# Nanobody against an MIP18 family-like protein: reading the interface one substitution at a time

The residue to keep in view here is a glutamate on one of the target's helices. It is a charged, hydrogen-bonding spot on a surface that otherwise offers a binder mostly leucine, alanine and proline. The target is an MIP18 family-like domain-containing protein from Candidatus Micrarchaeota, and the binder is a nanobody. Everything below is predicted, structures and binding effects alike; nothing was measured.

Target sequence: MLTKKDVVDVLMGCKDPELDADIVNLGLIYGISIAEGKDVKVTLTMTSAMCPVTSLILADAQLRLEGLPGVGKVELDLVWDPMWNPDMMSDELKYRNT

Starting nanobody: QVQLQESGGGLVQAGGSLRLSCAASGTTFSIDLTGWYRQAPGKERELVAGITSDGYIHYADSVKSRFTISRDNAKNTVYLQMNSLKPEDTAVYYCAAFDGGRTPTSYWGQGTQVTVSS

The two are predicted to dock like this:
């Protein structure tokens, strides 16, 4: 049975190369649901709309989640409301240079 | 109908080189990401290198400067040149592609084994 922790651990491997941080610590993950212990839906946003980095991140997240043992369907739901802002980052990430 | 076929895997001594090829066949596809993943026994699948439709290239830190991804659009083929191979590079290497259109679709090859002996 897949857990939300299993999904989060995979997503922490997915990095935004321009910000040098993973999408979980960036605060880009708005929600995770798992149906029947196997079908994964992730609601997420990006720091900007259409760019090559966005395409890389979405593709990497999809492909990595499909590698989870026992996973069924994987759906990524890209949303823009609420709009991402830097306050959504984890404290560790916000203060890494202080 | 899009199919990905890997080739070029095999056994090589540490310090050696291999070149993987991934040929795409079927209908022409619009691809947001094409690249290489690898999976060693007991480990999670990891992105090794990827190239986006507009030419942006990403490498995993563990392979940076040793591996080079390239694309030949005329042949619908993506290559991974692997130099200075280490035993830690031993894994099954998968070609993967992602089309993030209205119906997001992922494509995977069957995998090719790369074994690096010390």
């Amino acid at each position: 049975m897949l857990t939300k922790k299993d999904v989060v651990d995979v997503l922490m491997g997915c990095k935004d190369p321009e910000l040098d941080a993973d999408i979980v610590n960036l605060g880009l993950i708005y929600g995770i649901s798992i149906a029947e212990g196997k079908d994964v839906k992730v609601t997420l946003t990006m720091t900007s709309a259409m760019c090559p980095v966005t395409s890389l991140i979405l593709a990497d997240a999809q492909l990595r989640l499909e590698g989870l043992p026992g996973v069924g369907k994987v759906e990524l739901d890209l949303v823009w409301d609420p709009m991402w802002n830097p306050d959504m980052m984890s404290d560790e990430l916000k203060y890494r240079n202080t | 109908q899009v199919q990905l076929q890997e080739s070029g895997g095999g056994l090589v001594q540490a310090g050696g080189s291999l070149r993987l090829s991934c040929a795409a066949s079927g209908t022409t596809f619009s691809i947001d990401l094409t690249g290489w993943y690898r999976q060693a026994p007991g480990k999670e699948r990891e992105l090794v290198a990827g190239i986006t439709s507009d030419g942006y290239i990403h490498y995993a830190d563990s392979v940076k400067s040793r591996f080079t991804i390239s694309r030949d659009n005329a042949k619908n083929t993506v290559y991974l040149q692997m130099n200075s191979l280490k035993p830690e590079d031993t894994a099954v290497y998968y070609c993967a592609a992602f089309d993030g259109g209205r119906t997001p679709t992922s494509y995977w090859g069957q995998g090719t084994q790369v074994t690096v002996s010390s």

Numbering runs sequentially along each chain, so the nanobody positions are not in an antibody scheme. The glutamate is target Glu66. In the starting model, the binder's Ser106 (CDR3) and Trp108 (framework) both hydrogen-bonded to it. Nearby, binder Tyr37 and Ala96 packed against target Leu63, Phe98 covered Ala59 and Gln62, and Leu33 sat on Leu56 and Ala59. CDR2 reached the rest of the site through Asp54, Tyr56 and His58, which met Pro52, Pro17 and Leu56.

Each step below was built on the baseline, meaning the best design up to that point. Substitutions were carried forward only when the design was predicted to bind better.

## p.Ser106Asp

Ser106 sits in CDR3, where its small side chain lay beside target Glu66 and the residue hydrogen-bonded to it. This step put an aspartate there.

Note re p.Ser106Asp: predicted to weaken affinity for the target, and by a large margin. The model did not settle on a trustworthy placement for Asp106, so its contacts can't be read. The likely problem is charge, since an acid was placed next to the target's own acid.

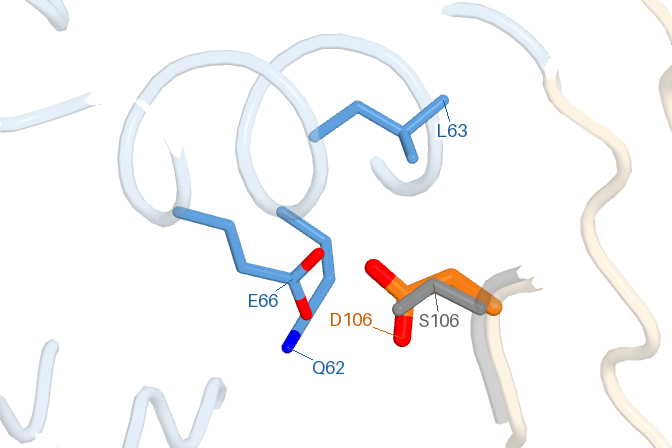
Binder p.Ser106Asp laid onto the earlier design's pose, with the old side chain in gray, the new one in orange and target residues Gln62, Leu63 and Glu66 in blue. Throughout, dashed lines are the polar contacts of just the one model drawn; the text counts only contacts that most of the models share.

## p.Leu33Phe + p.Ser106Glu

Two positions changed together here. Leu33, in CDR1, packed on target Leu56 and Ala59, and it became a phenylalanine. Ser106, still hydrogen-bonded to Glu66 in the baseline, became a glutamate.

In silico, the double variant's affinity declined sharply relative to the baseline. Neither new side chain was placed with confidence. Glu106 would again set negative charge against Glu66, which may be part of the reason, but the pair alone can't show how much each substitution contributed.

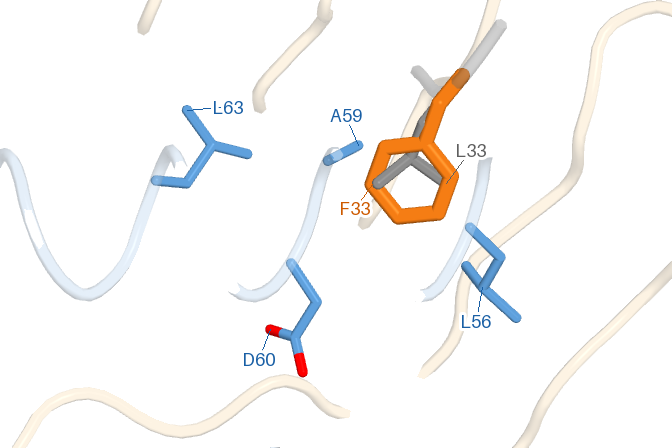
Binder p.Leu33Phe from the double variant, with target residues Leu56, Ala59, Asp60 and Leu63.

## p.Phe29Ser

Phe29 is also in CDR1, but it made no lasting contact with the target. This step replaced the large aromatic ring with a small polar side chain.

With p.Phe29Ser made, the binder was predicted to grip the target about as tightly as the baseline did. Ser29 made no steady contact either, so a near-neutral result is what the model's contacts would suggest. The substitution was not carried forward from this step.

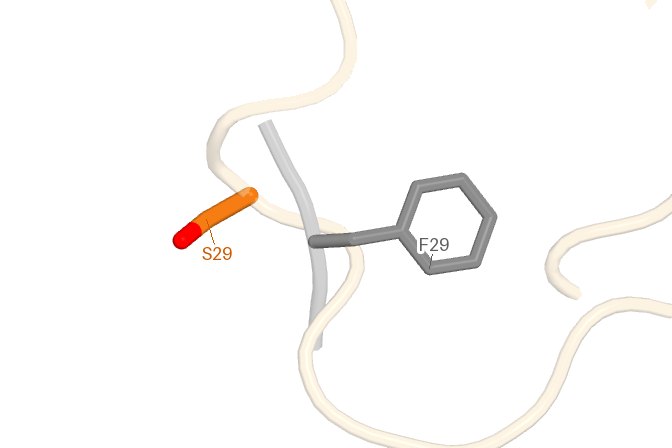
Binder p.Phe29Ser, with no target residue close enough to be drawn.

## p.Phe29Ser + p.Phe98Trp

The same CDR1 substitution came back, this time paired with one in CDR3. Phe98 packed on target Ala59 and Gln62, and a tryptophan took its place.

The pair was expected to strengthen the complex with the target, by a plain margin. Trp98 kept Ala59 and Gln62 and added Leu58. Since p.Phe29Ser alone had been about neutral, most of the predicted gain probably belongs to Trp98, whose larger aromatic surface can cover more of the helix. Both substitutions joined the baseline.

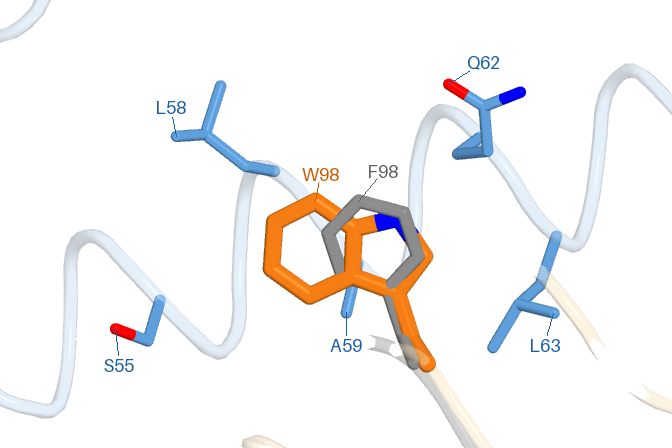
Binder p.Phe98Trp, with target residues Ser55, Leu58, Ala59, Gln62 and Leu63.

## p.Tyr56Arg

Tyr56 is in CDR2. In the new baseline its ring rested on target Pro52 and Val53, two nonpolar residues. Here it was exchanged for arginine.

Versus the baseline, p.Tyr56Arg was predicted to bind far worse. No reliable position emerged for Arg56. An inference that fits is that a charged side chain is a poor match for a patch that had been receiving an aromatic ring.

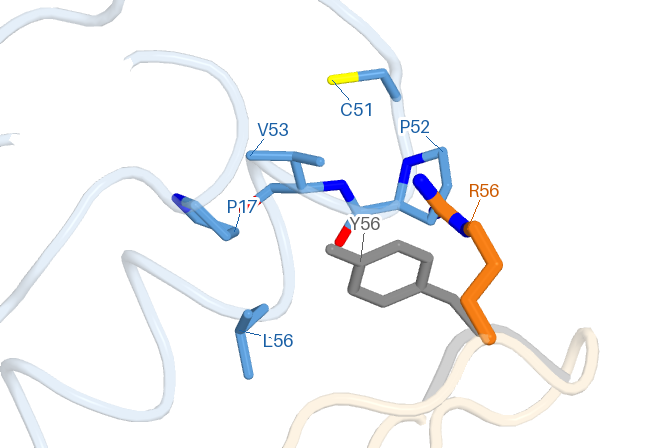
Binder p.Tyr56Arg laid onto the earlier design's pose, with target residues Pro17, Cys51, Pro52, Val53 and Leu56.

## p.Asp54Leu

Asp54, two positions earlier in CDR2, lay against target Pro52. Leucine removed its charge and made the position greasy.

Note re p.Asp54Leu: predicted to weaken affinity for the target severely. The new leucine had no dependable pose. The contacts don't explain this one, because a leucine beside a proline would not look unfavorable on paper.

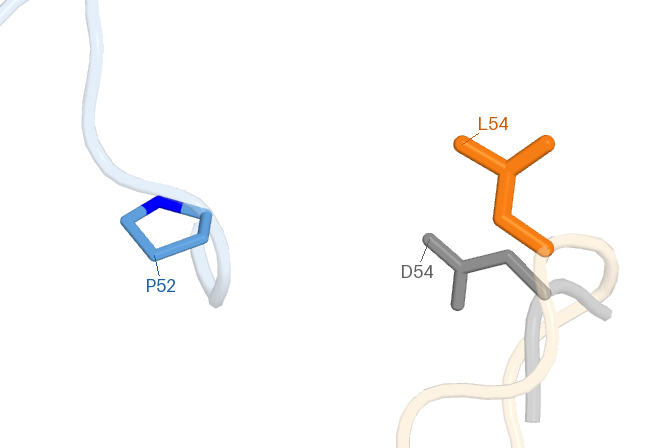
Binder p.Asp54Leu, with target residue Pro52.

## p.Ser106Tyr

This step returned to Ser106 and its hydrogen bond with target Glu66. The replacement was tyrosine, which is neutral and can still hydrogen-bond, but is far bulkier.

In silico, the p.Ser106Tyr variant's affinity fell a long way below the baseline's. Tyr106 could not be placed with any certainty. Charge can't be the objection to a tyrosine, so size is the more likely one: the space beside Glu66 seems to suit a small side chain.

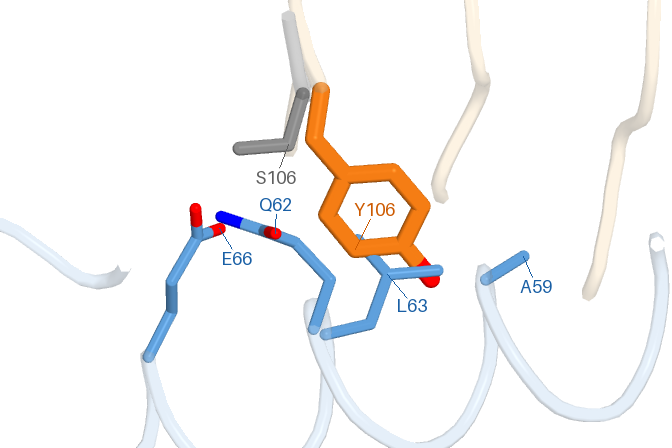
Binder p.Ser106Tyr laid onto the earlier design's pose, with target residues Ala59, Gln62, Leu63 and Glu66.

## p.His58Leu

His58, in CDR2, packed on target Leu56. A leucine here would put one aliphatic side chain against another.

With p.His58Leu in place, the binder was predicted to grip the target much more loosely than the baseline did. The model gave no clear position for Leu58 of the binder. Greasy against greasy sounds reasonable, so the old contact doesn't account for the loss. At most, it hints that this position prefers some polarity.

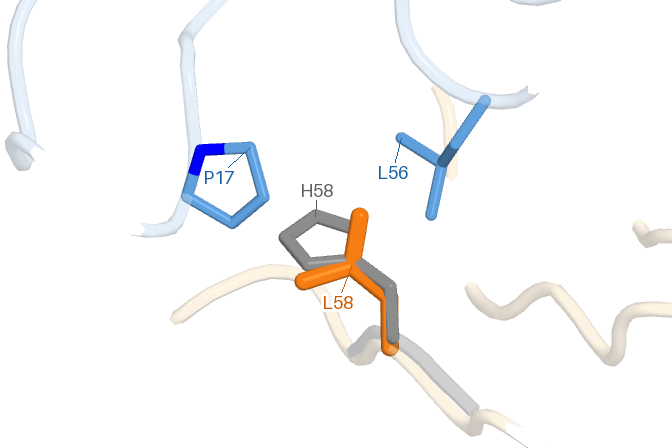
Binder p.His58Leu, with target residues Pro17 and Leu56.

## p.Ala96Tyr

Ala96 sits in CDR3, and its small methyl group packed on target Leu63. Tyrosine put a large ring in the same place.

The substitution was expected to weaken the complex with the target greatly. Tyr96 came out without a believable pose. The simplest reading is crowding, as a close contact made by an alanine may leave little room for an aromatic ring.

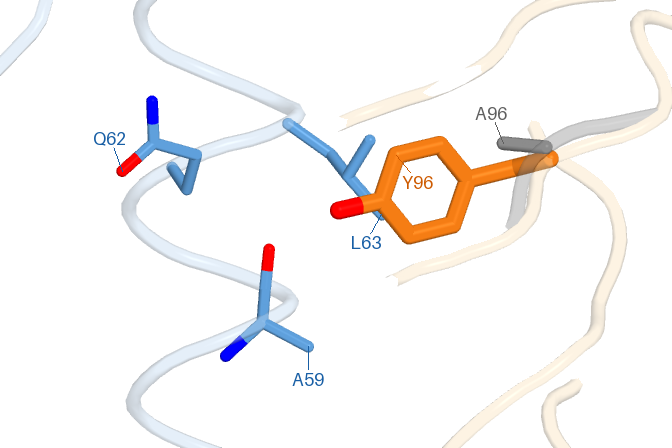
Binder p.Ala96Tyr laid onto the earlier design's pose, with target residues Ala59, Gln62 and Leu63.

## p.Trp98Leu

The tryptophan carried in the baseline packed on target Leu58, Ala59 and Gln62. This step swapped it for leucine, which is still hydrophobic but smaller and not aromatic.

Versus the baseline, p.Trp98Leu was predicted to bind far worse. Where Leu98 would sit remained unclear. The loss is consistent with the position needing broad aromatic surface, beyond hydrophobic character alone.

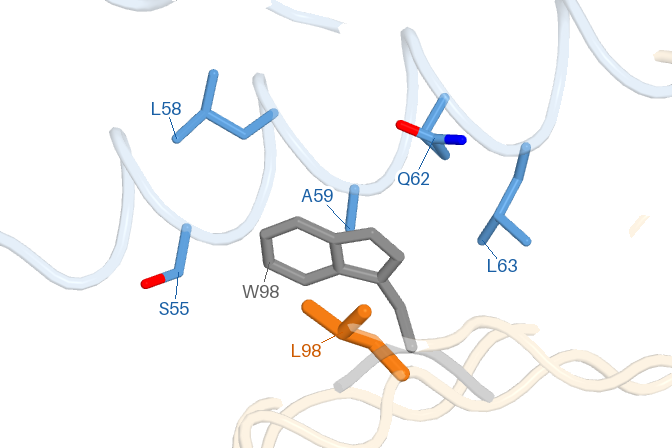
Binder p.Trp98Leu laid onto the earlier design's pose, with target residues Ser55, Leu58, Ala59, Gln62 and Leu63.

## p.Leu33Phe

Leu33 in CDR1 still packed on target Leu56 and Ala59. The phenylalanine seen earlier alongside Glu106 was now introduced by itself, with Ser106 intact and with Ser29 and Trp98 already in the baseline.

Note re p.Leu33Phe: predicted to improve affinity for the target by a large margin. Phe33 held on to Leu56 and Ala59 and also reached Leu63. Elsewhere, binder Tyr56 gained Leu56 and gave up Pro52. The larger aromatic side chain probably fills more of the space between the leucines. Phe33 became part of the baseline, and the earlier double variant's poor result now looks hard to blame on it, although the background had changed too.

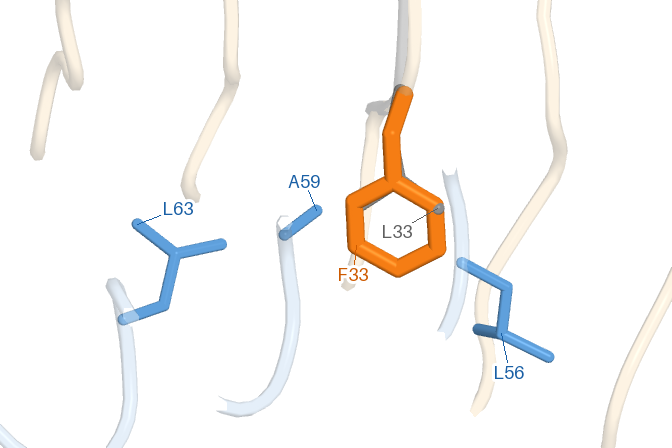
Binder p.Leu33Phe, with target residues Leu56, Ala59 and Leu63.

## p.Tyr56Arg, with Phe33 present

With Phe33 in place, Tyr56 packed on target Pro17, Val53 and Leu56. The arginine substitution was repeated in this setting.

In silico, the variant's affinity again declined heavily relative to the baseline. Arg56 still lacked a confident placement. The same inference holds: a positive charge suits this nonpolar patch badly.

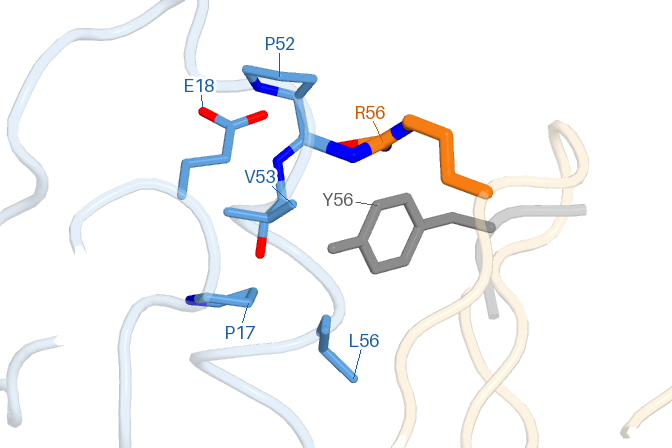
Binder p.Tyr56Arg in the Phe33 background, with target residues Pro17, Glu18, Pro52, Val53 and Leu56.

## p.Trp98Leu + p.Ser106Lys

Both substitutions fell in CDR3. Trp98 packed on target Ser55, Leu58, Ala59 and Gln62, and it became leucine. Ser106, the hydrogen-bonding partner of Glu66, became lysine, whose charge is opposite to the glutamate's.

With both made, the binder was predicted to grip the target far more loosely than the baseline did. Neither side chain had a pose worth interpreting. Leu98 had already been very costly alone, so it may account for much of this. Whether Lys106 helped or hurt can't be separated out.

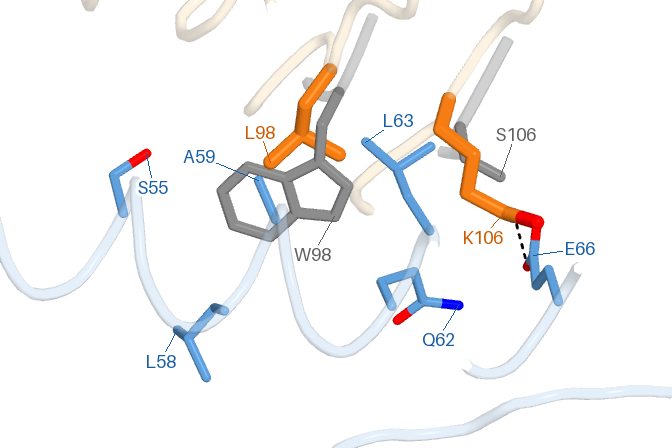
Binder p.Trp98Leu + p.Ser106Lys, with target residues Ser55, Leu58, Ala59, Gln62, Leu63 and Glu66.

## p.Tyr56Ser

Tyr56 still covered target Pro17, Val53 and Leu56. Serine kept a hydroxyl group but dropped the ring.

The substitution was expected to weaken the complex with the target, plainly though not as drastically as arginine had. Ser56 made no steady contact with the target. It is probably too small to replace the surface that the tyrosine had covered.

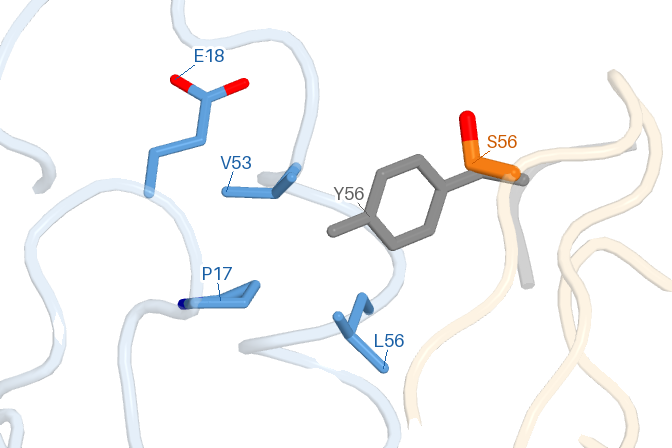
Binder p.Tyr56Ser, with target residues Pro17, Glu18, Val53 and Leu56.

## p.Asp32Asn + p.Tyr56Ser

The serine at position 56 returned, joined by a change in CDR1. Asp32 only grazed target Ser55, and asparagine removed its charge while keeping a similar size.

Versus the baseline, the pair was predicted to bind far worse. Asn32 had the same marginal contact with Ser55, and Ser56 again touched nothing steadily. The drop was larger than for p.Tyr56Ser alone, so Asn32 may have added to the damage, but the contacts don't show how.

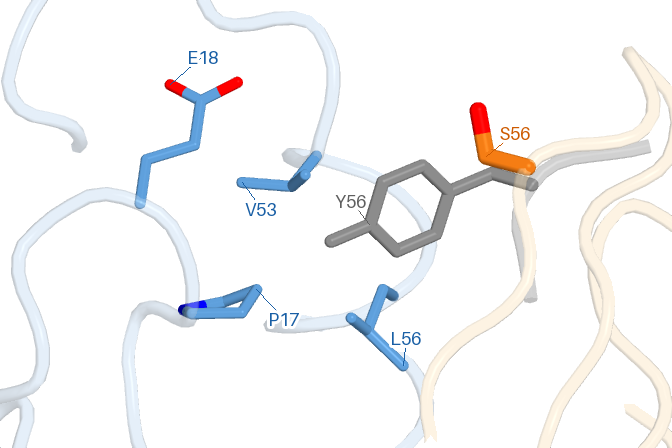
Binder p.Tyr56Ser from the double variant, with target residues Pro17, Glu18, Val53 and Leu56.

## p.His58Glu

His58 in CDR2 packed on target Leu56, as it had from the start. Glutamate brought a flexible, negatively charged side chain.

Note re p.His58Glu: predicted to improve affinity for the target, by a plain margin. Glu58 kept Leu56 and added Pro17. A plausible reason is that its carbon chain can lie along these nonpolar residues while the charged end stays in water. This substitution entered the baseline as well.

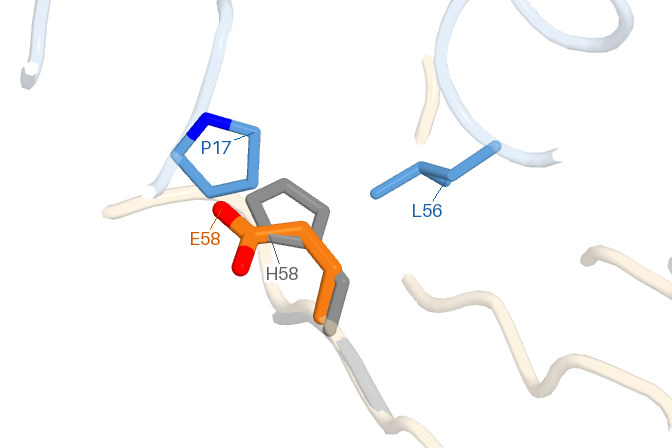
Binder p.His58Glu, with target residues Pro17 and Leu56.

## The best design overall

The best design carried p.Phe29Ser + p.Leu33Phe + p.His58Glu + p.Phe98Trp, and it was predicted to bind far better than the starting nanobody.

Final nanobody: QVQLQESGGGLVQAGGSLRLSCAASGTTSSIDFTGWYRQAPGKERELVAGITSDGYIEYADSVKSRFTISRDNAKNTVYLQMNSLKPEDTAVYYCAAWDGGRTPTSYWGQGTQVTVSS

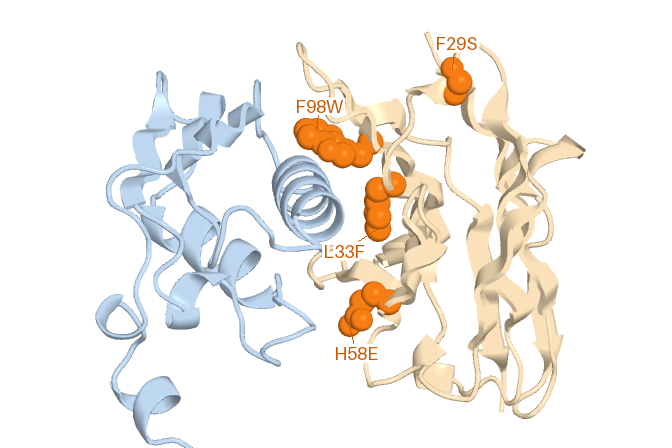
The whole final complex, with the target in pale blue, the binder in pale orange and the side chains that differ from the start as orange spheres.

## What this target wants from a binder

The predictions favor broad aromatic surface over the helix that carries Leu56, Ala59, Gln62 and Leu63. Binder position 98 did best with tryptophan, and leucine there was very costly. Position 33 favored phenylalanine over leucine once Ser29 and Trp98 were present. Position 56 favored tyrosine against Pro17, Val53 and Leu56; serine lost the contact, and arginine fared badly in both backgrounds.

Next to Glu66, the predictions favor keeping the small, neutral Ser106. Aspartate and tyrosine each failed there alone, while glutamate and lysine were seen only in pairs, so the verdict on those two is less certain. Ala96, against Leu63, also looks best left small, though only tyrosine was tried.

In CDR2, position 58 favored glutamate over histidine, and leucine did poorly in an earlier background. Asp54 is better kept than turned into leucine, for reasons the contacts leave open. Position 29 seems free to vary, at least between phenylalanine and serine.

The things to avoid, then, are extra acid beside Glu66, bulk at positions 96 and 106, and the loss of aromatic rings at 56 and 98. Tyr37, Leu47 and Trp108 also touch the target in the final model, but they were never varied, so their importance remains untested.